Designing a minibinder against a carboxypeptidase regulatory-like domain-containing protein

This site posed a mixed chemical problem: a binder had to satisfy the backbone hydrogen-bonding groups along an exposed strand edge while covering hydrophobic side chains interspersed with acidic ones. The target was a carboxypeptidase regulatory-like domain-containing protein, possibly a single domain of it, and the binder had 72 residues. All structures and binding effects described here were computed rather than measured.

Target sequence: MIGRVISENTGQPLAHTTVRLAEVVRQGNEGAFVLDTAFSPGDITDDQGYFRFENVDAKEYVIVIGDVYNAYQIISEPSGKARVWKAEPDQVLDVGELRVNLSP

Starting binder sequence: NNLLRKIIIQFPEGFPRKKARKLIKRIIKLFPGKISAKTYEEEDYIQLELVVRDKDGKLIGAEYLIDLIKNN

Folding the sequences together gives this model.
Amino acid sequence: MIGRVISENTGQPLAHTTVRLAEVVRQGNEGAFVLDTAFSPGDITDDQGYFRFENVDAKEYVIVIGDVYNAYQIISEPSGKARVWKAEPDQVLDVGELRVNLSP
Amino acid sequence: NNLLRKIIIQFPEGFPRKKARKLIKRIIKLFPGKISAKTYEEEDYIQLELVVRDKDGKLIGAEYLIDLIKNN
Repeated sequence: MIGRVISENTGQPLAHTTVRLAEVVRQGNEGAFVLDTAFSPGDITDDQGYFRFENVDAKEYVIVIGDVYNAYQIISEPSGKARVWKAEPDQVLDVGELRVNLSP
Repeated sequence: NNLLRKIIIQFPEGFPRKKARKLIKRIIKLFPGKISAKTYEEEDYIQLELVVRDKDGKLIGAEYLIDLIKNN
């Protein structure tokens, strides 16, 4: 899984920022998500705001940007619903540019 | 060591709210060494934010939490 984080406030890449994958748990059509800093995949964006996860399990994920102990943002659809990405085996998922309103 | 652990669980709008509140209460009780537990009830979701220290508690893995939500 690859992507880039952009600060909506500055229009600049959001560098050195934590990105985490939270697993979606479905019961029928309803999906909760679980983020757990002990087990959830994490990465830190580079100088250009890029991140990547290697060997991601073939599951559904929500993306969480920022410091989960301080200021973070769950990547959501315009409705306010958390956006879900499906990782497939042996494929690179490009999530594109993720825009957030976080201060460094 | 006294590592901090953050757990965020969000139940979407279509998830039964009474069940979500019951699950949140059960999950909080799994972490007797918790530093904070905050529940947010919004139009589109219910969310638990939990901060714990693992020094005094049994380490609960993500699979246990996932199974708990899935099976209830």

In the starting model, the binder's first strand paired with the target's edge, with K6, I8 and Q10 forming backbone hydrogen bonds to target T37, L35 and F33, respectively. Binder R5 made a salt bridge to target D36, and the binder's third helix lay across target E23, V25 and F39. Every substitution below was in the binder, and each variant was built on, and compared with, the best design so far.

1. P12Y, K58E, A62K and E63Q gave a predicted gain. Proline at the end of the first strand had rested against target G31 and A32; tyrosine, which has the backbone NH that proline lacks, hydrogen-bonded to G31 and also reached F33 and K81. Neighboring binder E13 gained a backbone bond to G31 too. In the third helix, A62 had met only target F39, whereas lysine added V34, D36 and a salt bridge to E23. Positions 58 and 63 made little or no contact. Longer strand pairing and better charge matching were both plausible causes, and all four substitutions were carried forward.

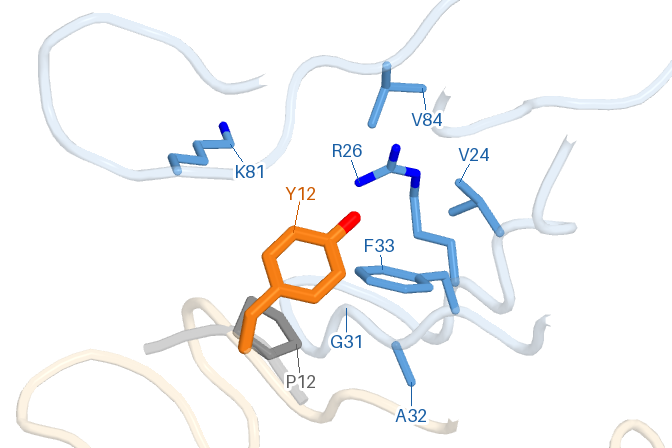
P12Y near target G31, A32, F33 and K81, with the old side chain in gray, the new one in orange and target residues in blue. The close-ups each come from a single predicted structure, whose polar contacts are dashed; the description keeps to bonds found in a majority of the models.

2. With R5E, F11I, Q63N and K70D, predicted binding was much weaker, and the binder could not be placed reliably. R5E put an acid where arginine had paired with target D36, making repulsion a likely contributor. Binder F11 had covered target A32 and K70 had lain against V25, while Q63 was peripheral.

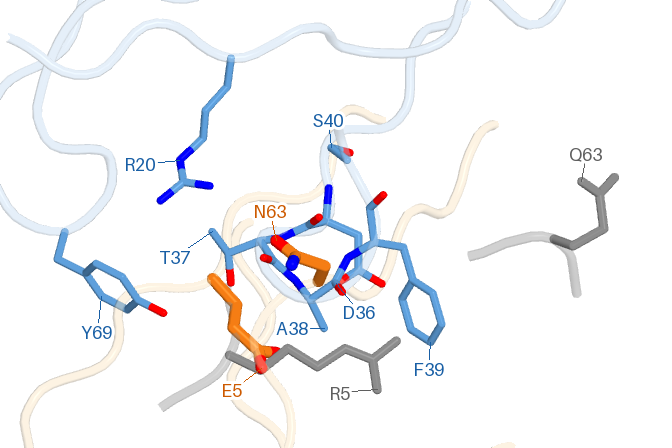
R5E and Q63N, overlaid on the earlier design's pose, with target D36, A38, F39 and Y69.

3. I7L, I8L, E13K and E49R produced a large predicted loss, leaving no dependable model of the complex. The isoleucines had met target D36 and the L35, V68 and Y72 patch, and leucine favors strands less. The charge reversals replaced glutamates that had formed a salt bridge with target K81 and a hydrogen bond with Y72, so several causes were possible.

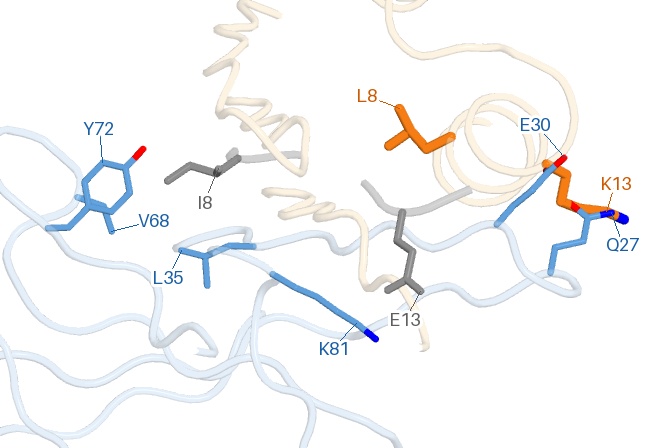
E13K and I8L, superimposed on the earlier pose, with target L35, V68, Y72 and K81.

4. L4V, Q10L, F15M and I66Q weakened predicted binding. V4 no longer leaned on target Y69, and M15 kept the E30 contact but lost A32. Q66 hydrogen-bonded to target E23 but gave up isoleucine's contact with V34. L10 preserved both the backbone bond and the contact with target F33. Reduced hydrophobic coverage may have outweighed the new polar bond.

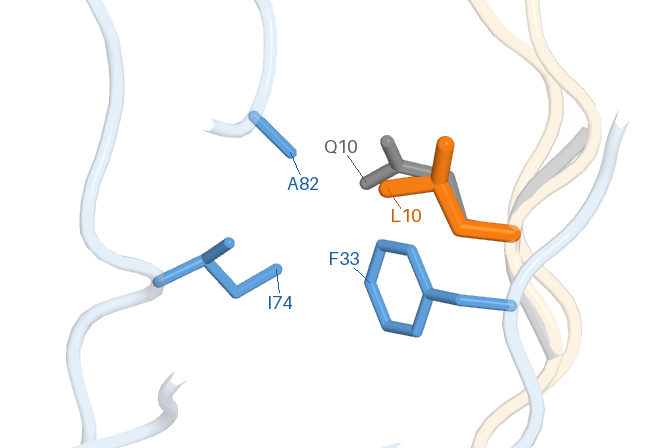
Q10L beside target F33, I74 and A82.

5. R5K, I8P, E13A and F15L brought a large predicted loss, with the binder's position unresolved. Proline was the clearest suspect, since it cannot donate a backbone hydrogen bond and sat where I8 had paired with target L35. K5 retained the positive charge, but A13 could not form a salt bridge to target K81, and L15 removed the ring that had covered E30 and A32.

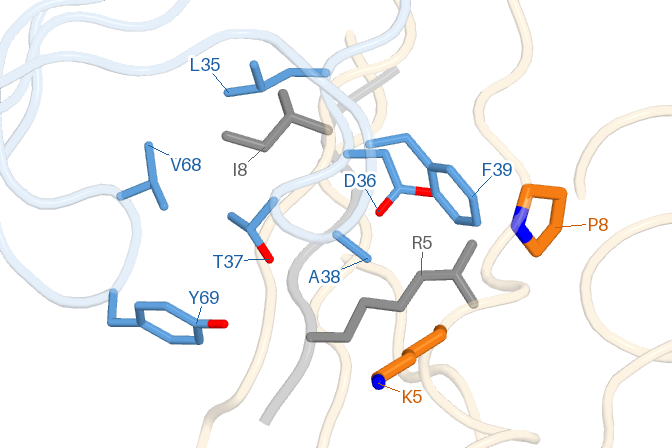
I8P and R5K, placed on the earlier pose, with target L35, D36, V68 and Y69.

6. For I9L, D44F, K62R and I66E, predicted binding was weaker. L9 only grazed target V34, which isoleucine had covered, and the previously uninvolved position 44 just brushed S79. R62 formed salt bridges to target E23 and D57 but lost V34 and D36 and approached the like-charged target K59. E66 paired with that lysine, yet sat near acidic E23 and also left V34. Extra salt bridges apparently did not make up for uncovering this valine and bringing like charges together.

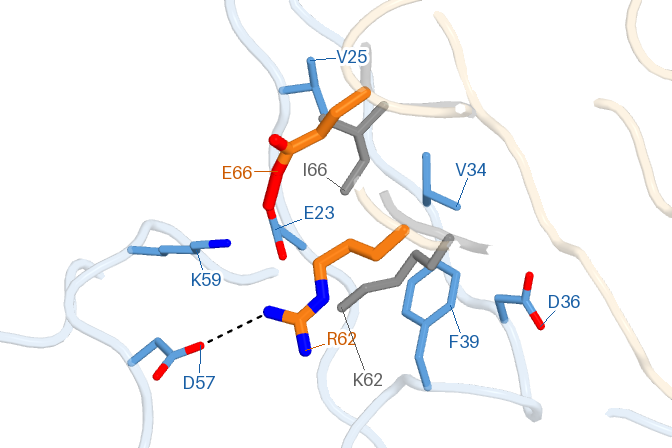
K62R and I66E among target E23, V34, D36, D57 and K59.

7. R5D, I7A, P16Q and Q63W led to a large predicted loss and no trustworthy binding arrangement. An acid again replaced the partner of target D36, while alanine shortened the other side chain resting on that aspartate. Binder P16 had touched target E30, and Q63 had been marginal. Disruption around D36 was a reasonable but unisolated explanation.

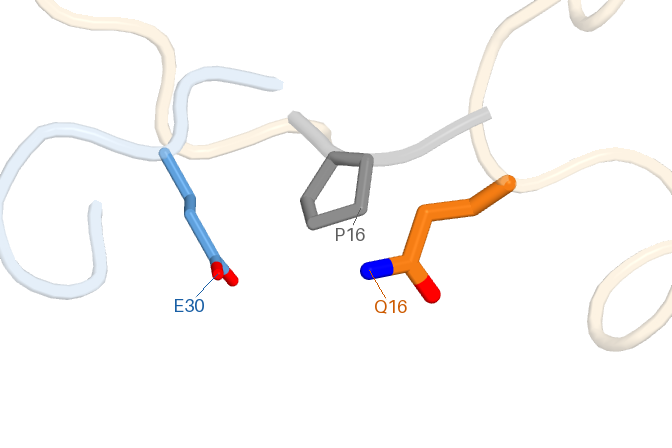
P16Q, mapped onto the earlier pose, beside target E30.

8. Q10L, F11L, F15L and G61A made predicted binding far weaker, and the model did not settle on a convincing complex. Both phenylalanines had contacted target A32, so losing their rings may have undermined that end of the interface or the binder's own fold. L10 had been compatible with pairing to target F33 in variant 4, and G61 had only skimmed F39.

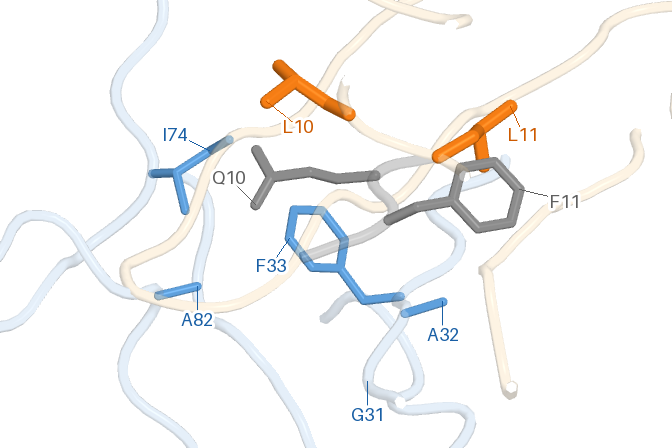
Q10L and F11L, overlaid on the earlier pose, with target G31, A32 and F33.

9. L4M, I7V, Q10H and D44E left predicted binding essentially unchanged. M4 still touched target Y69, though without its hydrogen bond; V7 stayed against D36; H10 kept the pairing with F33; and E44 remained off the interface. Small contact gains and losses elsewhere may have offset each other. The strand evidently tolerated valine at 7 and another polar residue at 10, but these substitutions were not kept.

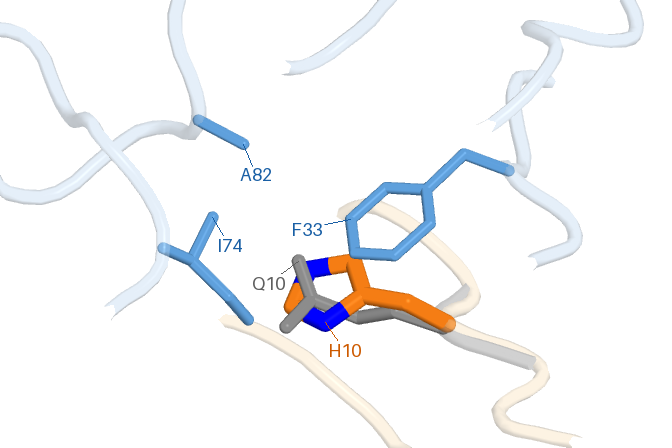
Q10H next to target F33, I74 and A82.

10. K6L, I7V, Y12N and P16H caused a large predicted loss, with no credible placement of the binder. Because V7 had just been tolerated, suspicion fell on the others. Leucine could not reproduce the K6 side chain's hydrogen bond to the backbone of target V68, asparagine lacked the ring that had spanned G31 to F33, and histidine replaced the proline against E30.

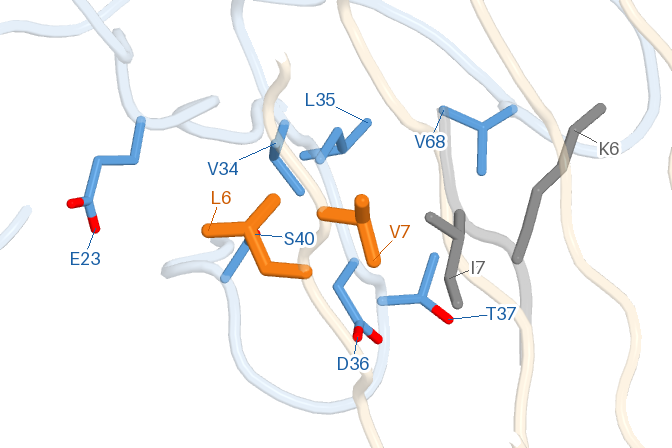
K6L and I7V, superimposed on the earlier pose, with target D36, T37 and V68.

11. After Y12L, E13F, K19E and I66F, predicted binding was much weaker and the complex was too uncertain to interpret. The substitutions removed the ring beside target F33 and the acid paired with K81, and set a negative charge where K19 had bridged to target E30. They also added bulk where I66 had fitted against target V25 and V34. Any of these could have contributed.

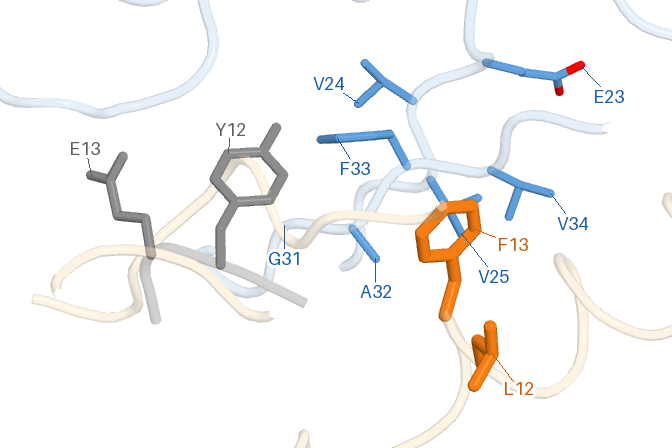
E13F and Y12L, placed on the earlier pose, with target G31, A32, F33 and V34.

12. K22R, L50I, L59K and Y64D yielded a predicted gain. None of these positions, spread over the three helices and third strand, had a persistent target contact before or after. Elsewhere, binder L3 gained contact with target Y69 and F15 with G31, while several other interactions with Y69 disappeared. The contacts did not explain the result, though an effect on the binder's fold was possible. All four were carried forward into the new best design so far.

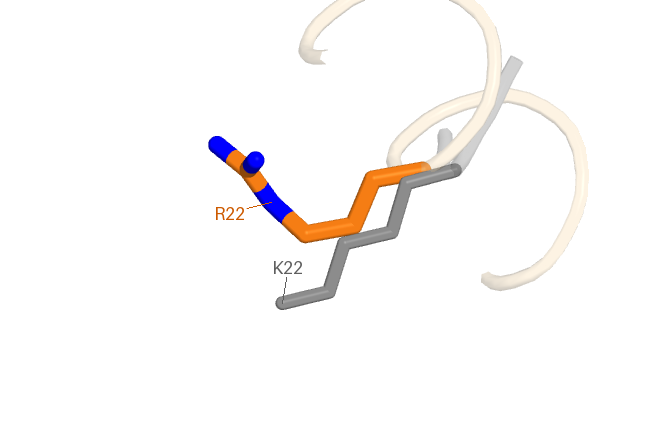
K22R, with no target residue near enough to be drawn.

13. R5E, F11Y, Y12W and I66R resulted in a large predicted loss. E5 faced target D36 with like charge instead of a salt bridge, and R66 withdrew from V25 and V34, scarcely reaching E23. Y11 kept the contact with target A32, while W12 left K81 and spread onto V24, V62, A82 and V84. Whatever the larger ring offered, repulsion and lost hydrophobic contact probably dominated.

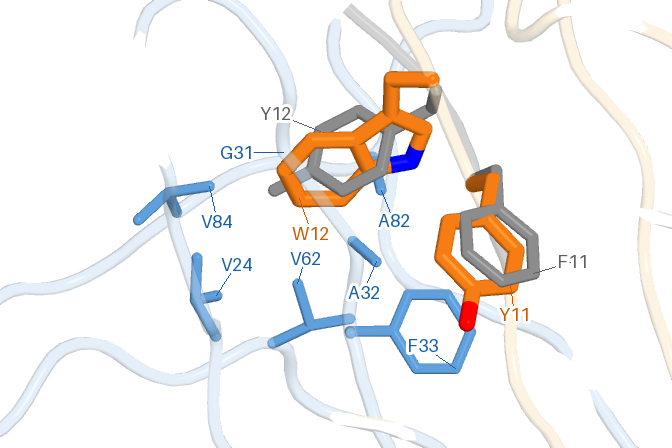
Y12W and F11Y with target V24, A32, F33, V62, A82 and V84.

14. L3F, Y12F, G14N and K18E made no appreciable difference to predicted binding and were not adopted. F12 kept the backbone bond to target G31 and the contacts with A32 and F33, exchanging K81 for V24 and V84, which suggested that the tyrosine hydroxyl was dispensable. F3 left target Y69 as binder residues 4 to 6 regained interactions with it. Position 14 stayed marginal and 18 stayed clear of the target.

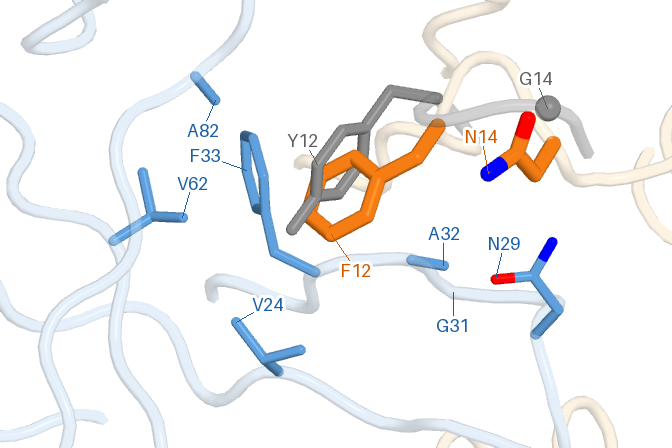
Y12F and G14N near target V24, N29, G31, A32 and F33.

15. With L3Y, Q10N, K29S and G33K, predicted binding stayed about level, and the best design so far stood. N10 paired with target F33 as glutamine had, consistent with a mainly backbone role. Y3 traded target Y69 for a glancing contact with A38, and binder residues 4 to 6 again compensated at Y69. Binder positions 29 and 33 remained outside the interface.

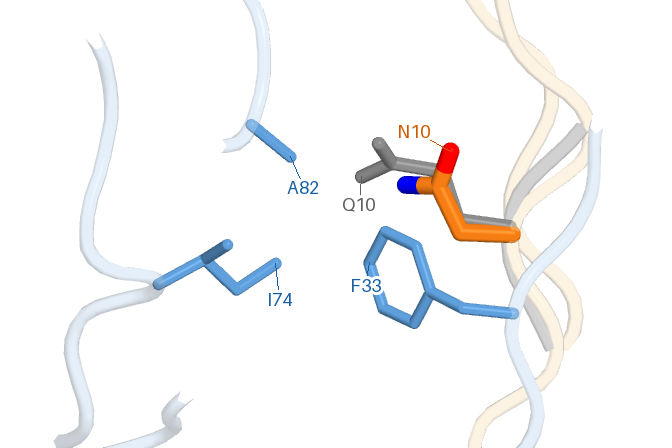
Q10N alongside target F33, I74 and A82.

16. I7F, I8W, Y12L and K62I gave a large predicted loss. F7 stayed on target D36, and W8 extended to V64 and I74, but binder Q47 lost its hydrogen bond to target Y72. L12 kept the backbone pairing while losing target F33 and K81, and I62 gave up F39 and the E23 salt bridge. Both features introduced in variant 1 were thus eroded, although bulk at 7 and 8 may also have hurt.

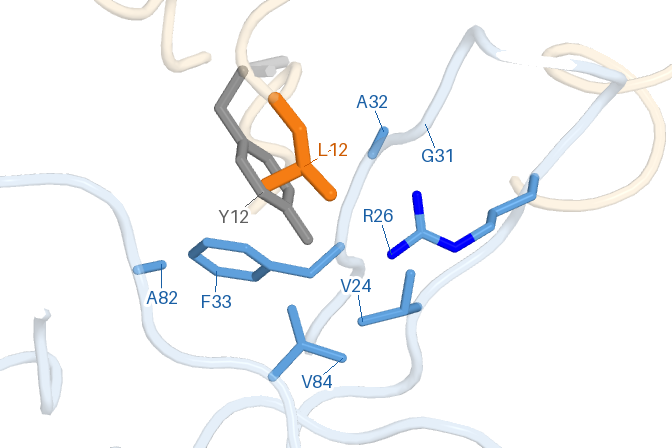
Y12L with target G31, A32 and F33.

17. I9V, K19H, K62G and I69M made predicted binding far weaker. V9 and M69 still contacted target V34 and V25, respectively, while H19 reduced the E30 salt bridge to a hydrogen bond. G62 lost target E23 and V34 and hardly reached D36 or F39. Glycine also tends to destabilize helices, making it a likely contributor.

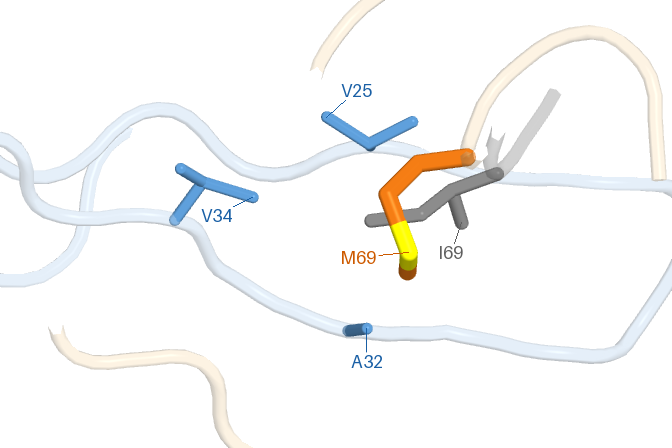
I69M near target V25, A32 and V34.

Variant 12 was the best overall, with a confidently modelled interface and much stronger predicted binding than the start. It carried P12Y, K22R, L50I, K58E, L59K, A62K, E63Q and Y64D.

Final binder sequence: NNLLRKIIIQFYEGFPRKKARRLIKRIIKLFPGKISAKTYEEEDYIQLEIVVRDKDGEKIGKQDLIDLIKNN

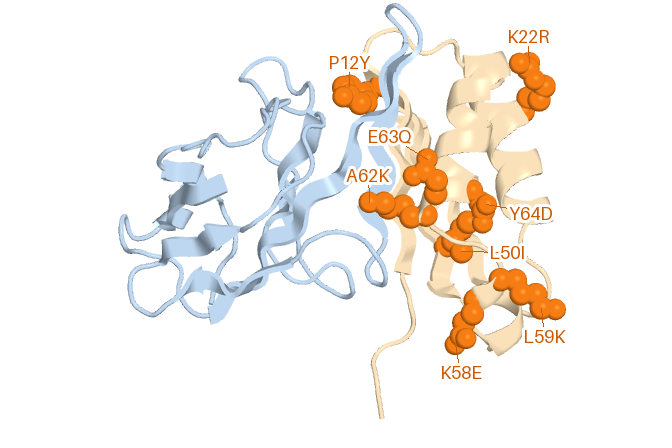
The final complex, with the target in pale blue, the binder in pale orange and side chains that differ from the start as orange spheres.

The predictions favored a binder strand paired along target G31 to T37, with lysine at binder position 6, isoleucine at 8 against target L35, V68 and Y72, and strand-forming hydrophobic residues at 7 and 9. Position 10 accepted glutamine, histidine or asparagine, and 12 suited tyrosine or phenylalanine. Phenylalanine was retained at 11 and 15. Around this strand, the favored designs matched target D36, E23 and E30 with binder R5, K62 and K19, and covered target V25 and V34 with I66. Positions 3 and 4 were more forgiving. The models argued against acids at 5 or 19, proline within the paired strand, polar or bulky residues at 66, and replacing K62, even with arginine. Because substitutions always came in groups, these preferences remained inferences from recurring patterns and contacts.